# Reading a nanobody interface on plasmid replication protein C

The starting design is a 118-residue nanobody set against a largely helical face of a plasmid replication protein C C-terminal domain-containing protein from Paracoccaceae.

Target sequence: MFATEPDRQVETKLPLGLVLKATPDLRDYAPDGIRDWHQLVVTAAFVRGMLGISEHAWHEACRIMGDVNAAISVACMLQRADHIAKPGGYLRSLSARAAEGQFTPGPMVMALLRAENDRAA

Starting nanobody: QVQLQESGGGLVQAGGSLRLSCAASGTDVRQYAWGWYRQAPGKEREFVATISRRGKIIYADSVKGRFTISRDNAKNTVYLQMNSLKPEDTAVYYCAVILSDRSLFLYWGQGTQVTVSS

Predicted starting complex, target first:
Amino acid sequence: MFATEPDRQVETKLPLGLVLKATPDLRDYAPDGIRDWHQLVVTAAFVRGMLGISEHAWHEACRIMGDVNAAISVACMLQRADHIAKPGGYLRSLSARAAEGQFTPGPMVMALLRAENDRAA
Amino acid sequence: QVQLQESGGGLVQAGGSLRLSCAASGTDVRQYAWGWYRQAPGKEREFVATISRRGKIIYADSVKGRFTISRDNAKNTVYLQMNSLKPEDTAVYYCAVILSDRSLFLYWGQGTQVTVSS
Repeated sequence: MFATEPDRQVETKLPLGLVLKATPDLRDYAPDGIRDWHQLVVTAAFVRGMLGISEHAWHEACRIMGDVNAAISVACMLQRADHIAKPGGYLRSLSARAAEGQFTPGPMVMALLRAENDRAA
Repeated sequence: QVQLQESGGGLVQAGGSLRLSCAASGTDVRQYAWGWYRQAPGKEREFVATISRRGKIIYADSVKGRFTISRDNAKNTVYLQMNSLKPEDTAVYYCAVILSDRSLFLYWGQGTQVTVSS
């Protein structure tokens, strides 16, 4: 079976729209909006620097969990930035857990969606 | 053409206050996210504060409770109020706007020196 480009989200059940609903703050840093996974990854990489996450920490996260999962993780971290004292260290800890098969960003996304629904109630 | 003019830097004693201003022209401050960054000699430029298009504010942990970012849409200006200054706050402070021209980039001001003496 031949595919011209493998799906970048090899093992994500999360559609882009759901991730963006959970992480509305990310879109405020994208003047042209976010319409695909590439735009989400580019915006998160940009925001990563704004959060003080080093290029090394970012590239290591991408190597271990893939660009999309690293970007979703940063988007979730941006949404909770007031609660994260050291974003670089936080991302490094997520990467270490991902390397052991103990982390994917899905649960973080779902927790943010629940928090948004509770505020609307 | 976007132009950023920073002002308000200077020499101040520890415990003092300064207010930095970043006057923008050639763009509307409401359309974009804005930030303040700083760079001490021999160190990498670091994030200080940001205000999103809709006004959500994020601070670096090292400045929370001491610094306040704000914007005045009528004057098209972004501010950084810096209170309880410490010698560790000594740096060149830059305002920046997140723009897009086919891709995202930071457009930087010239910077203003803040020096906090003990």

The structures are computed, and every effect on binding is a judgment drawn from how a prediction model rates the interface, with nothing measured. Numbering is sequential along each chain and follows no antibody scheme.

The nanobody's CDR2 loop faces target Asp25 and Asp28, CDR3 covers target Pro31, Val42 and Phe46, and framework residues rest on target Met50. Each trial makes substitutions in the parent sequence, the best nanobody so far.

## 1. Tyr32Phe and Arg53Gln

Binder Tyr32 rests on target Pro31, and binder Arg53 hydrogen-bonds to the backbone of target Arg27 and Asp28. Should this pair be a priority for making?

No, predicted binding falls sharply, and the model finds no reliable placement. Losing a charge beside an acidic patch may matter, but the substitutions cannot be separated.

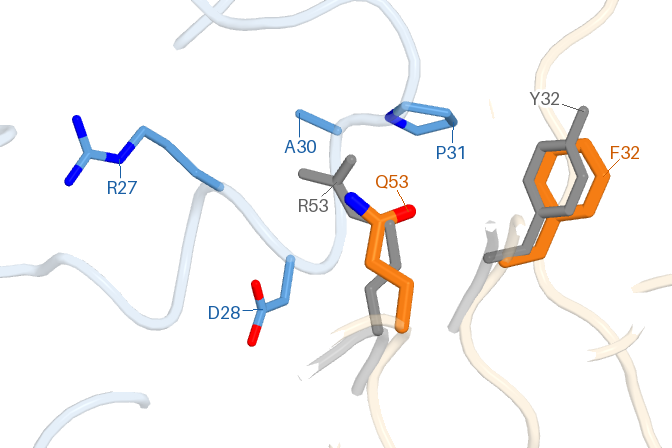
Arg53Gln and Tyr32Phe near target Arg27, Asp28 and Pro31, with old side chains gray, new ones orange and target residues blue. In every panel, a dashed line is a polar contact in that particular model; some don't hold up in repeat predictions, and the text doesn't count them.

## 2. Ser100Val and Asp101Ser

Binder Ser100 touches target Pro31 and hydrogen-bonds to target Asp32, while binder Asp101 has no lasting contact. How would you describe the impact?

Strongly positive, the model predicts, and both are carried forward. The pose shifts: Val100 packs against target Tyr29, Ala30, Val42 and Thr43 and forms a backbone hydrogen bond with that tyrosine. Ser101 takes over the bond to target Asp32. Burying a nonpolar group and removing an acid near another acid could both help.

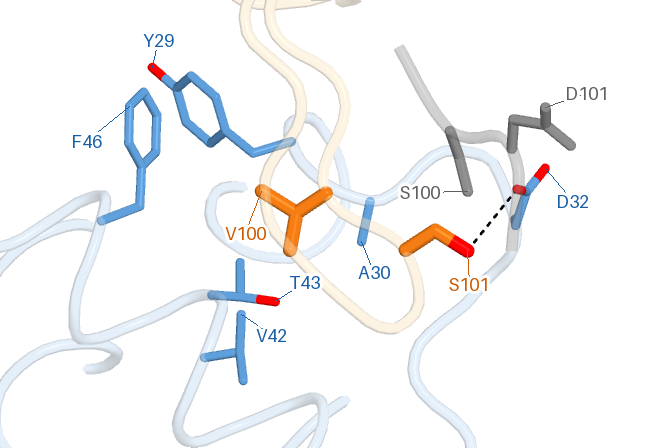
Ser100Val and Asp101Ser near target Tyr29, Asp32 and Val42, with the old binder laid onto the new pose.

## 3. Ile58Tyr

Binder Ile58 only grazes target Tyr29, Met50, Leu51 and Leu78. Is tyrosine a gain, a loss or a wash?

A predicted loss. The ring reaches target Met50, Leu78 and Ala81, but binder Lys56 stops packing on target Asp25 and Leu78. The added bulk may displace a useful neighbour.

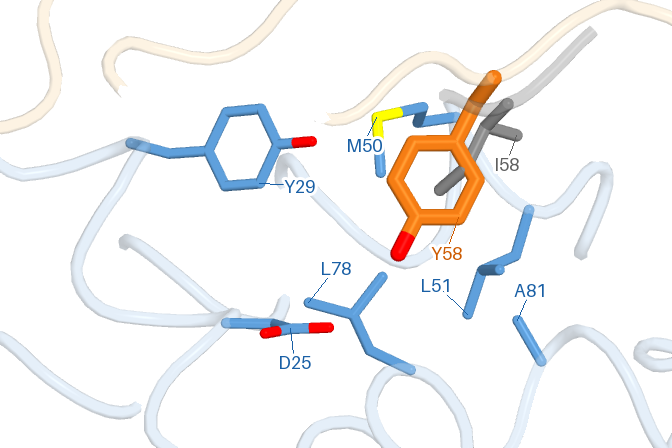
Ile58Tyr among target Met50, Leu78 and Ala81.

## 4. Arg53Glu and Ile58Val

Binder Arg53 bonds to the target backbone and lies against target Asp28 and Pro31, while binder Ile58 makes only glancing contact. Is the pair tolerated without loss of affinity?

No, modelled affinity drops steeply, with no dependable pose. Repulsion between glutamate and target Asp28 is plausible, though the valine may contribute.

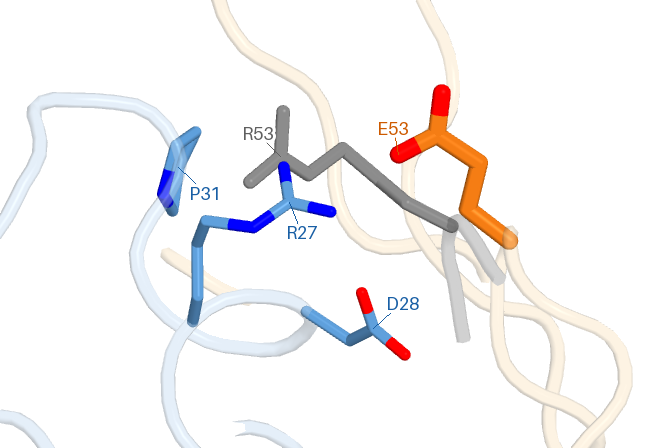
Arg53Glu beside target Arg27, Asp28 and Pro31.

## 5. Lys56Phe and Leu104Tyr

Binder Lys56 salt-bridges target Asp25 and touches target Leu78, and binder Leu104 leans on target Phe46. What is the likely effect?

A large loss in predicted binding. Phe56 keeps the contact with target Leu78 but cannot form the salt bridge, and Tyr104 finds no stable partner. The missing charge is a reasonable suspect, though untested alone.

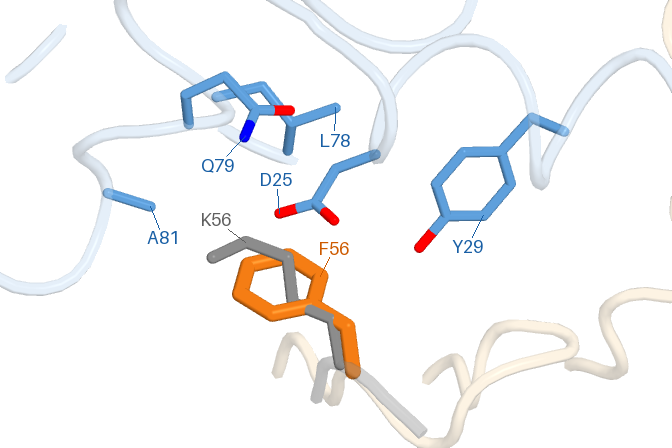
Lys56Phe near target Asp25 and Leu78.

## 6. Ser52Tyr

Binder Ser52 hydrogen-bonds to target Asp28 and nestles against target Tyr29. Does tyrosine deserve priority?

No, computed binding falls a long way, and no convincing complex emerges. A space that suits serine probably cannot hold an aromatic ring.

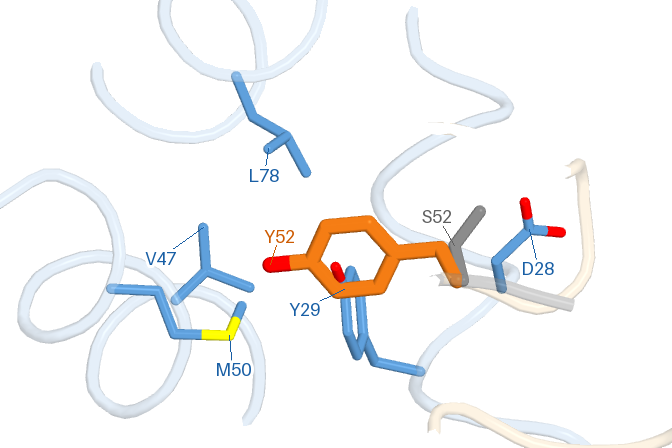
Ser52Tyr near target Asp28 and Tyr29, with the variant laid onto the parent's pose.

## 7. Ile98Phe

Binder Ile98 sits against target Phe46. What impact would you expect from phenylalanine?

A strongly negative one, by prediction. Phe98 adds target Tyr29 and Met50, yet binder Arg53 and Leu99 leave target Pro31, and binder Lys56 leaves target Leu78. The ring may win local contacts at the expense of how both loops sit.

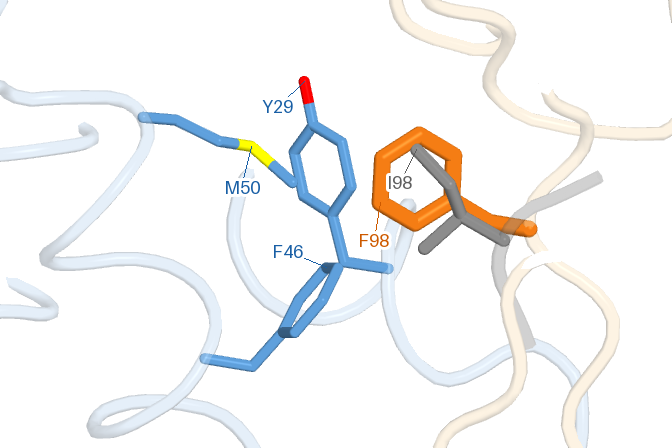
Ile98Phe among target Tyr29, Phe46 and Met50.

## 8. Ser52Val and Lys56Met

Binder Ser52 hydrogen-bonds to target Asp28, and binder Lys56 pairs with target Asp25. Gain, loss or wash?

A heavy predicted loss. Val52 and Met56 still touch those acids, but the hydrogen bond and salt bridge are gone. Leaving carboxylates against nonpolar groups is probably costly, though each substitution's share is unknown.

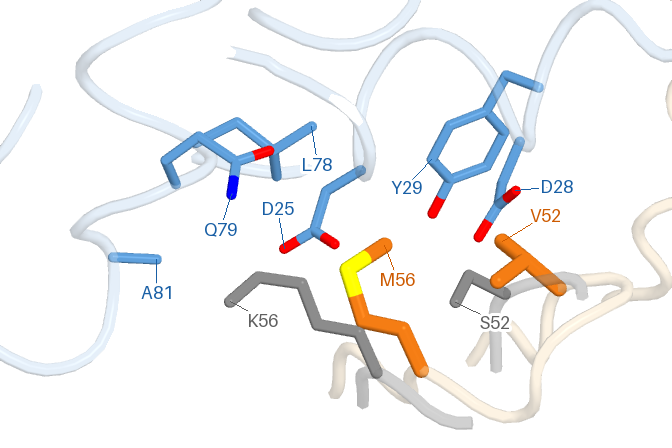
Lys56Met and Ser52Val near target Asp25, Asp28 and Tyr29.

## 9. Arg53Asn and Arg54Ile

Binder Arg53 bonds to the backbone of target Arg27 and Asp28, and binder Arg54 salt-bridges target Asp25 and Asp28. Does affinity survive their replacement?

No, predicted affinity falls greatly, and the nanobody's position becomes uncertain. Removing two positive charges probably leaves the acidic patch poorly matched.

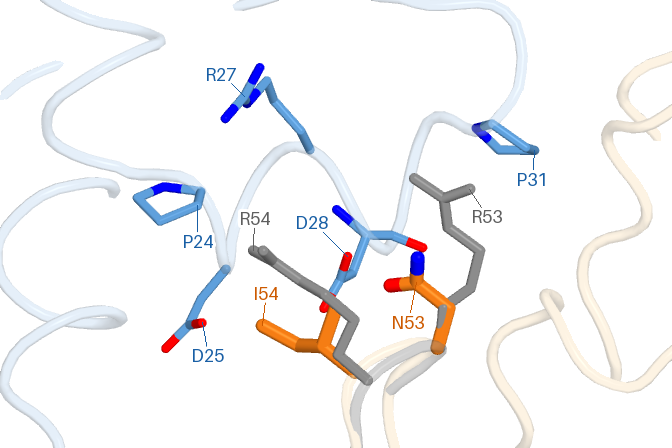
Arg53Asn and Arg54Ile near target Asp25, Arg27 and Asp28, with the variant laid onto the parent's pose.

## 10. Leu99Arg

Binder Leu99 lies on target Pro31. What is arginine likely to do?

It brings a predicted gain and joins the parent sequence. Arg99 keeps the proline contact and salt-bridges target Asp32, which loses its bond to binder Ser101. Binder Val100 also reaches target Phe46. Arginine seems to suit this spot because its stem can pack while its tip meets an acid.

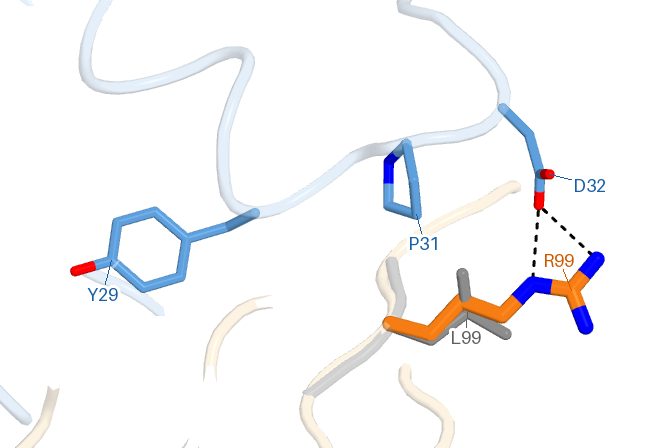
Leu99Arg beside target Pro31 and Asp32.

## 11. Ser101Arg

Binder Ser101 now just brushes target Asp32, Gln39 and Val42. Should arginine here be prioritized?

There is no particular reason to, since predicted binding is about unchanged, and serine stays. Arg101 does salt-bridge target Asp32, but binder Arg99 already serves that acid in the parent, so another partner may add little.

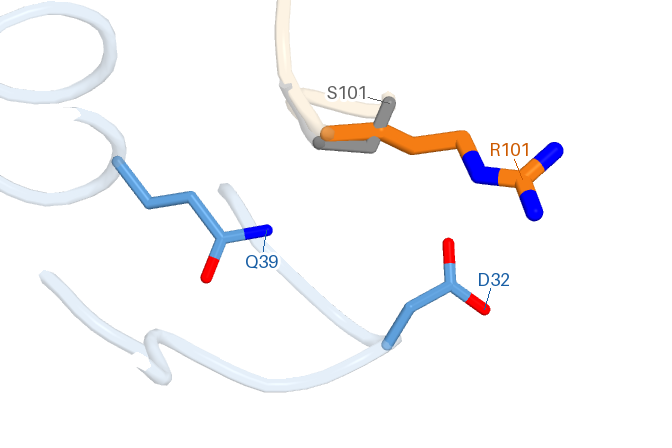
Ser101Arg near target Asp32 and Gln39.

## 12. Ile58Lys and Leu106Ile

Binder Ile58 now contacts target Met50, and binder Leu106 skims target Phe46. How would you rate the impact?

Very negative in the model. Ile106 packs against target Phe46, but Lys58 hardly reaches target Met50 or Ala81, and binder Arg53 loses a salt bridge to target Asp28. Lysine may be ill suited to this nonpolar surface, although either substitution could be responsible.

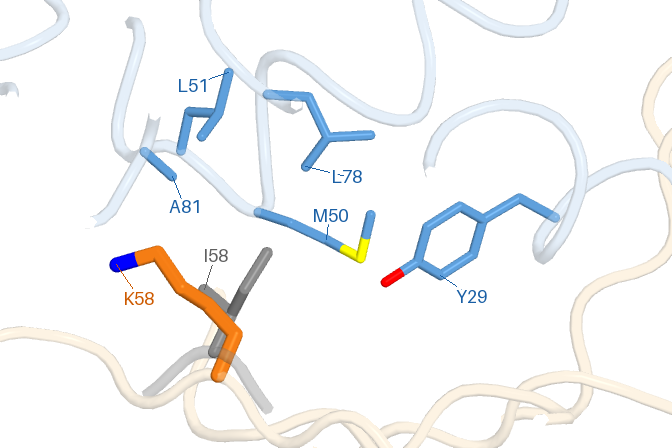
Ile58Lys near target Met50, Leu51 and Ala81.

## 13. Arg53His

In the parent sequence, binder Arg53 salt-bridges target Asp28. Does histidine bring a gain, a loss or a wash?

A large computed loss. His53 touches that acid without a salt bridge, while binder Arg54 loses its pairing with target Asp25 and approaches the like-charged target Arg27. This lone substitution suggests that arginine's reach and charge help organize CDR2, consistent with the earlier trials at this position.

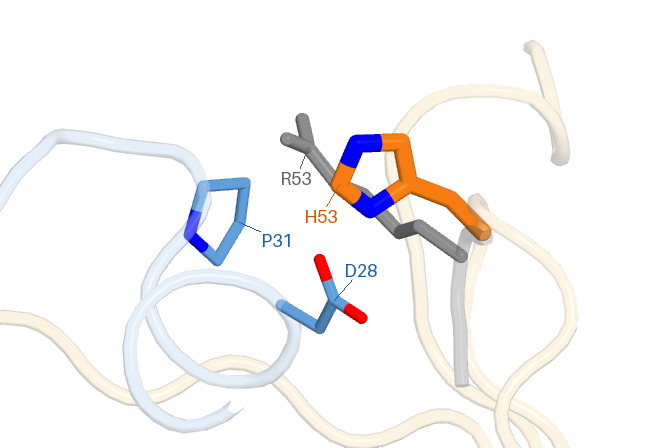
Arg53His beside target Asp28 and Pro31.

## 14. Thr50Pro

Binder Thr50 rests against target Met50. Is proline tolerated?

No, much of the predicted affinity is lost. Pro50 keeps that contact, but binder Arg54 stops packing on target Pro24 and binder Lys56 on target Leu78. Proline restricts the backbone and lacks an amide hydrogen, so it may distort the strand leading into CDR2.

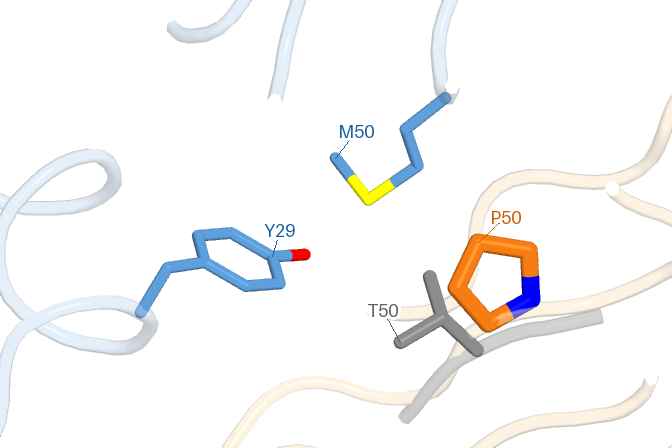
Thr50Pro near target Tyr29 and Met50.

## 15. Ser101Ile and Leu104Pro

Binder Ser101 lightly touches target Asp32, Gln39 and Val42, and binder Leu104 contacts target Phe46. What is the likely result?

A gain in modelled binding, and both enter the parent sequence. Ile101 packs on target Gln39 and Val42, while Pro104 has no persistent contact. Binder Arg102 replaces Arg99 as the partner of target Asp32, and binder Thr50 and Ile98 engage target Tyr29. The benefit could come from isoleucine's packing, proline's shaping of the loop, or both.

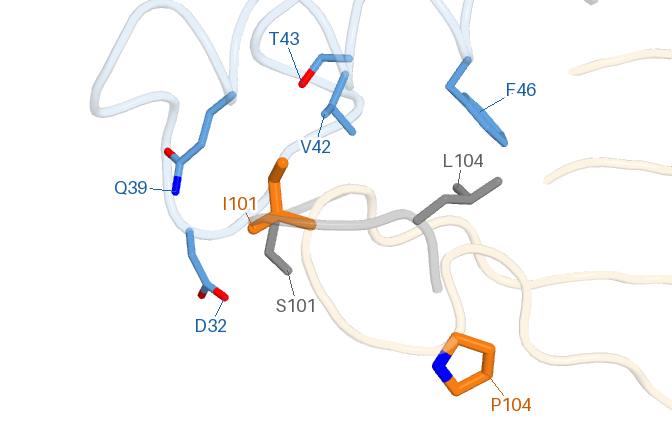
Ser101Ile and Leu104Pro near target Gln39, Val42 and Phe46.

## 16. Ile98Thr and Val100Ala

Binder Ile98 and Val100 both touch target Tyr29 and Phe46, and the valine also meets target Val42 and Thr43. Would you prioritize this variant?

No, binding is predicted to fall sharply. Thr98 retains only target Phe46, and Ala100 makes faint contacts without the backbone bond to target Tyr29. Together, the smaller side chains probably underfill the hydrophobic centre.

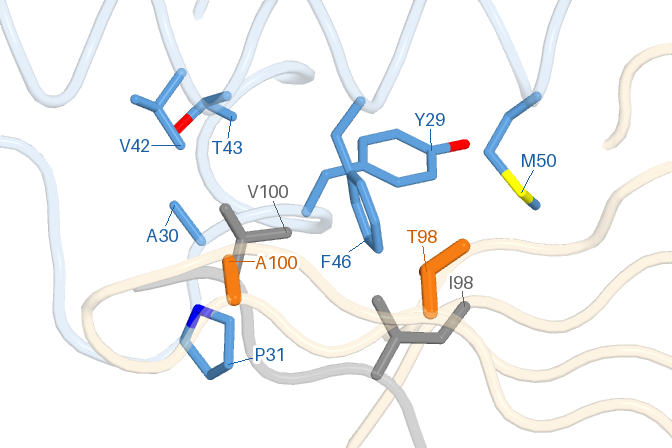
Val100Ala and Ile98Thr near target Tyr29, Val42 and Phe46.

## 17. Ala33Ile and Ile101Tyr

Binder Ala33 sits on target Tyr29, and binder Ile101 on target Gln39 and Val42. What is the impact?

Negative, according to the prediction. Ile33 adds target Asp28, but binder Thr50 and Ser52 lose hold of target Tyr29. Tyr101 trades the old contacts for target Asp32 and a hydrogen bond to target Arg35. Either crowding at position 33 or lost packing at 101 could explain it.

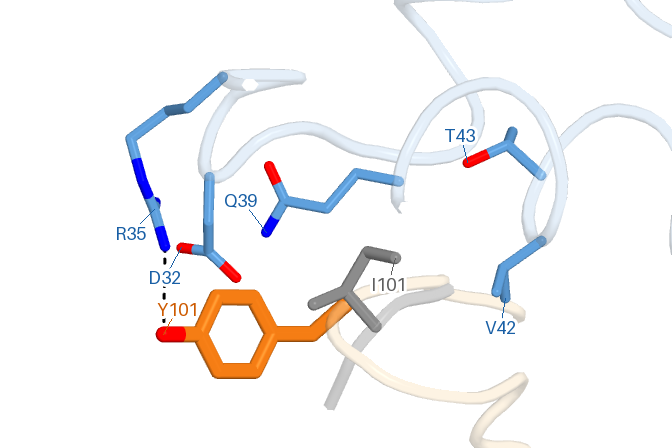
Ile101Tyr near target Asp32, Arg35, Gln39 and Val42.

## 18. Arg53Gly and Val100Pro

Binder Arg53 pairs with target Asp28, and binder Val100 is backbone-bonded to target Tyr29. Is this a gain, a loss or a wash?

A large predicted loss. Gly53 makes no regular contact. Pro100 still packs on target Tyr29, Thr43 and Phe46, but gives up the backbone bond and target Val42. Two anchors weaken together, and either may account for the drop.

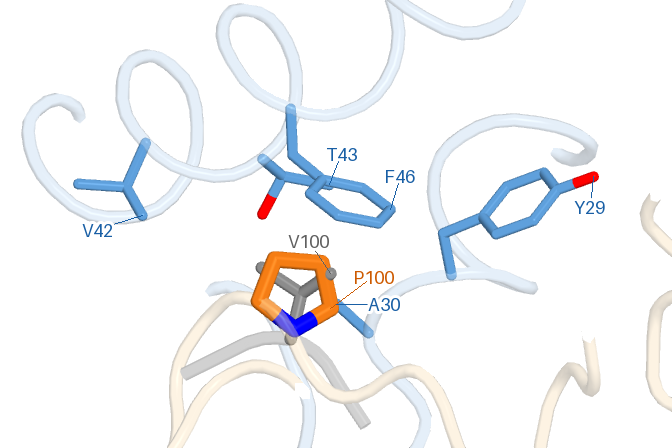
Val100Pro among target Tyr29, Val42, Thr43 and Phe46.

## 19. Ser52Asn and Ile98Phe

Binder Ser52 hydrogen-bonds to target Asp28, and binder Ile98 meets target Tyr29 and Phe46. Can both change without costing affinity?

No, predicted affinity declines. Asn52 bonds to target Asp25 as well as Asp28, and Phe98 adds target Met50, but binder Arg54 loses its salt bridge to target Asp28. Phenylalanine alone fared badly in trial 7, so it may be the burden here too.

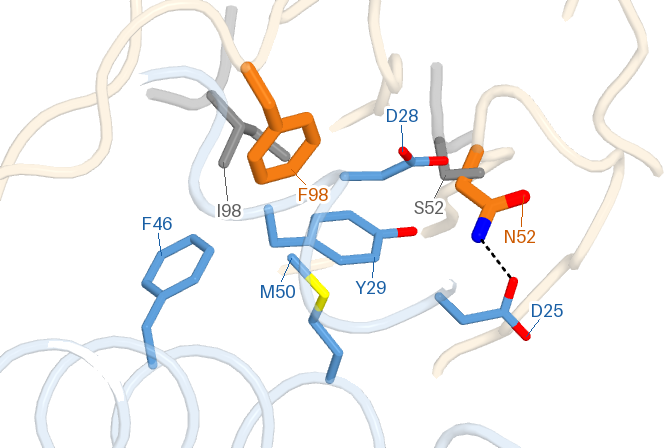
Ile98Phe and Ser52Asn near target Asp25, Asp28, Tyr29 and Met50.

## What this target wants from a binder

The best design comes from trial 15 and carries Leu99Arg, Ser100Val, Asp101Ile and Leu104Pro relative to the start. Its predicted binding is far better, and its interface is modelled with confidence.

Final nanobody: QVQLQESGGGLVQAGGSLRLSCAASGTDVRQYAWGWYRQAPGKEREFVATISRRGKIIYADSVKGRFTISRDNAKNTVYLQMNSLKPEDTAVYYCAVIRVIRSPFLYWGQGTQVTVSS

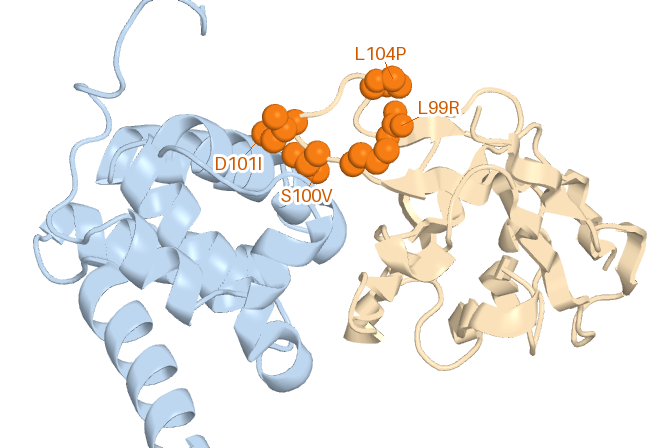
The final complex, with the target pale blue, the binder pale orange and side chains that differ from the start as orange spheres.

At target Asp25 and Asp28, the predictions favor long, positive side chains at binder positions 53, 54 and 56, with a small hydrogen-bonding serine at 52. The evidence is most direct for binder Arg53 and Ser52, each replaced alone.

On target Tyr29, Val42 and Phe46, they favor medium-sized aliphatic residues: binder Ile98, Val100 with its backbone hydrogen bond, and Ile101, though the last two arrived alongside other substitutions. Binder Thr50 supports this patch through target Tyr29 and Met50. Near target Pro31 and Asp32, arginine helps at binder position 99, while adding another at 101 makes no clear difference.

The predictions argue against removing CDR2's positive charges, shrinking the hydrophobic centre, and placing proline at binder position 50 or aromatic rings at 52, 58 or 98. They favor new contacts that leave the existing anchors seated.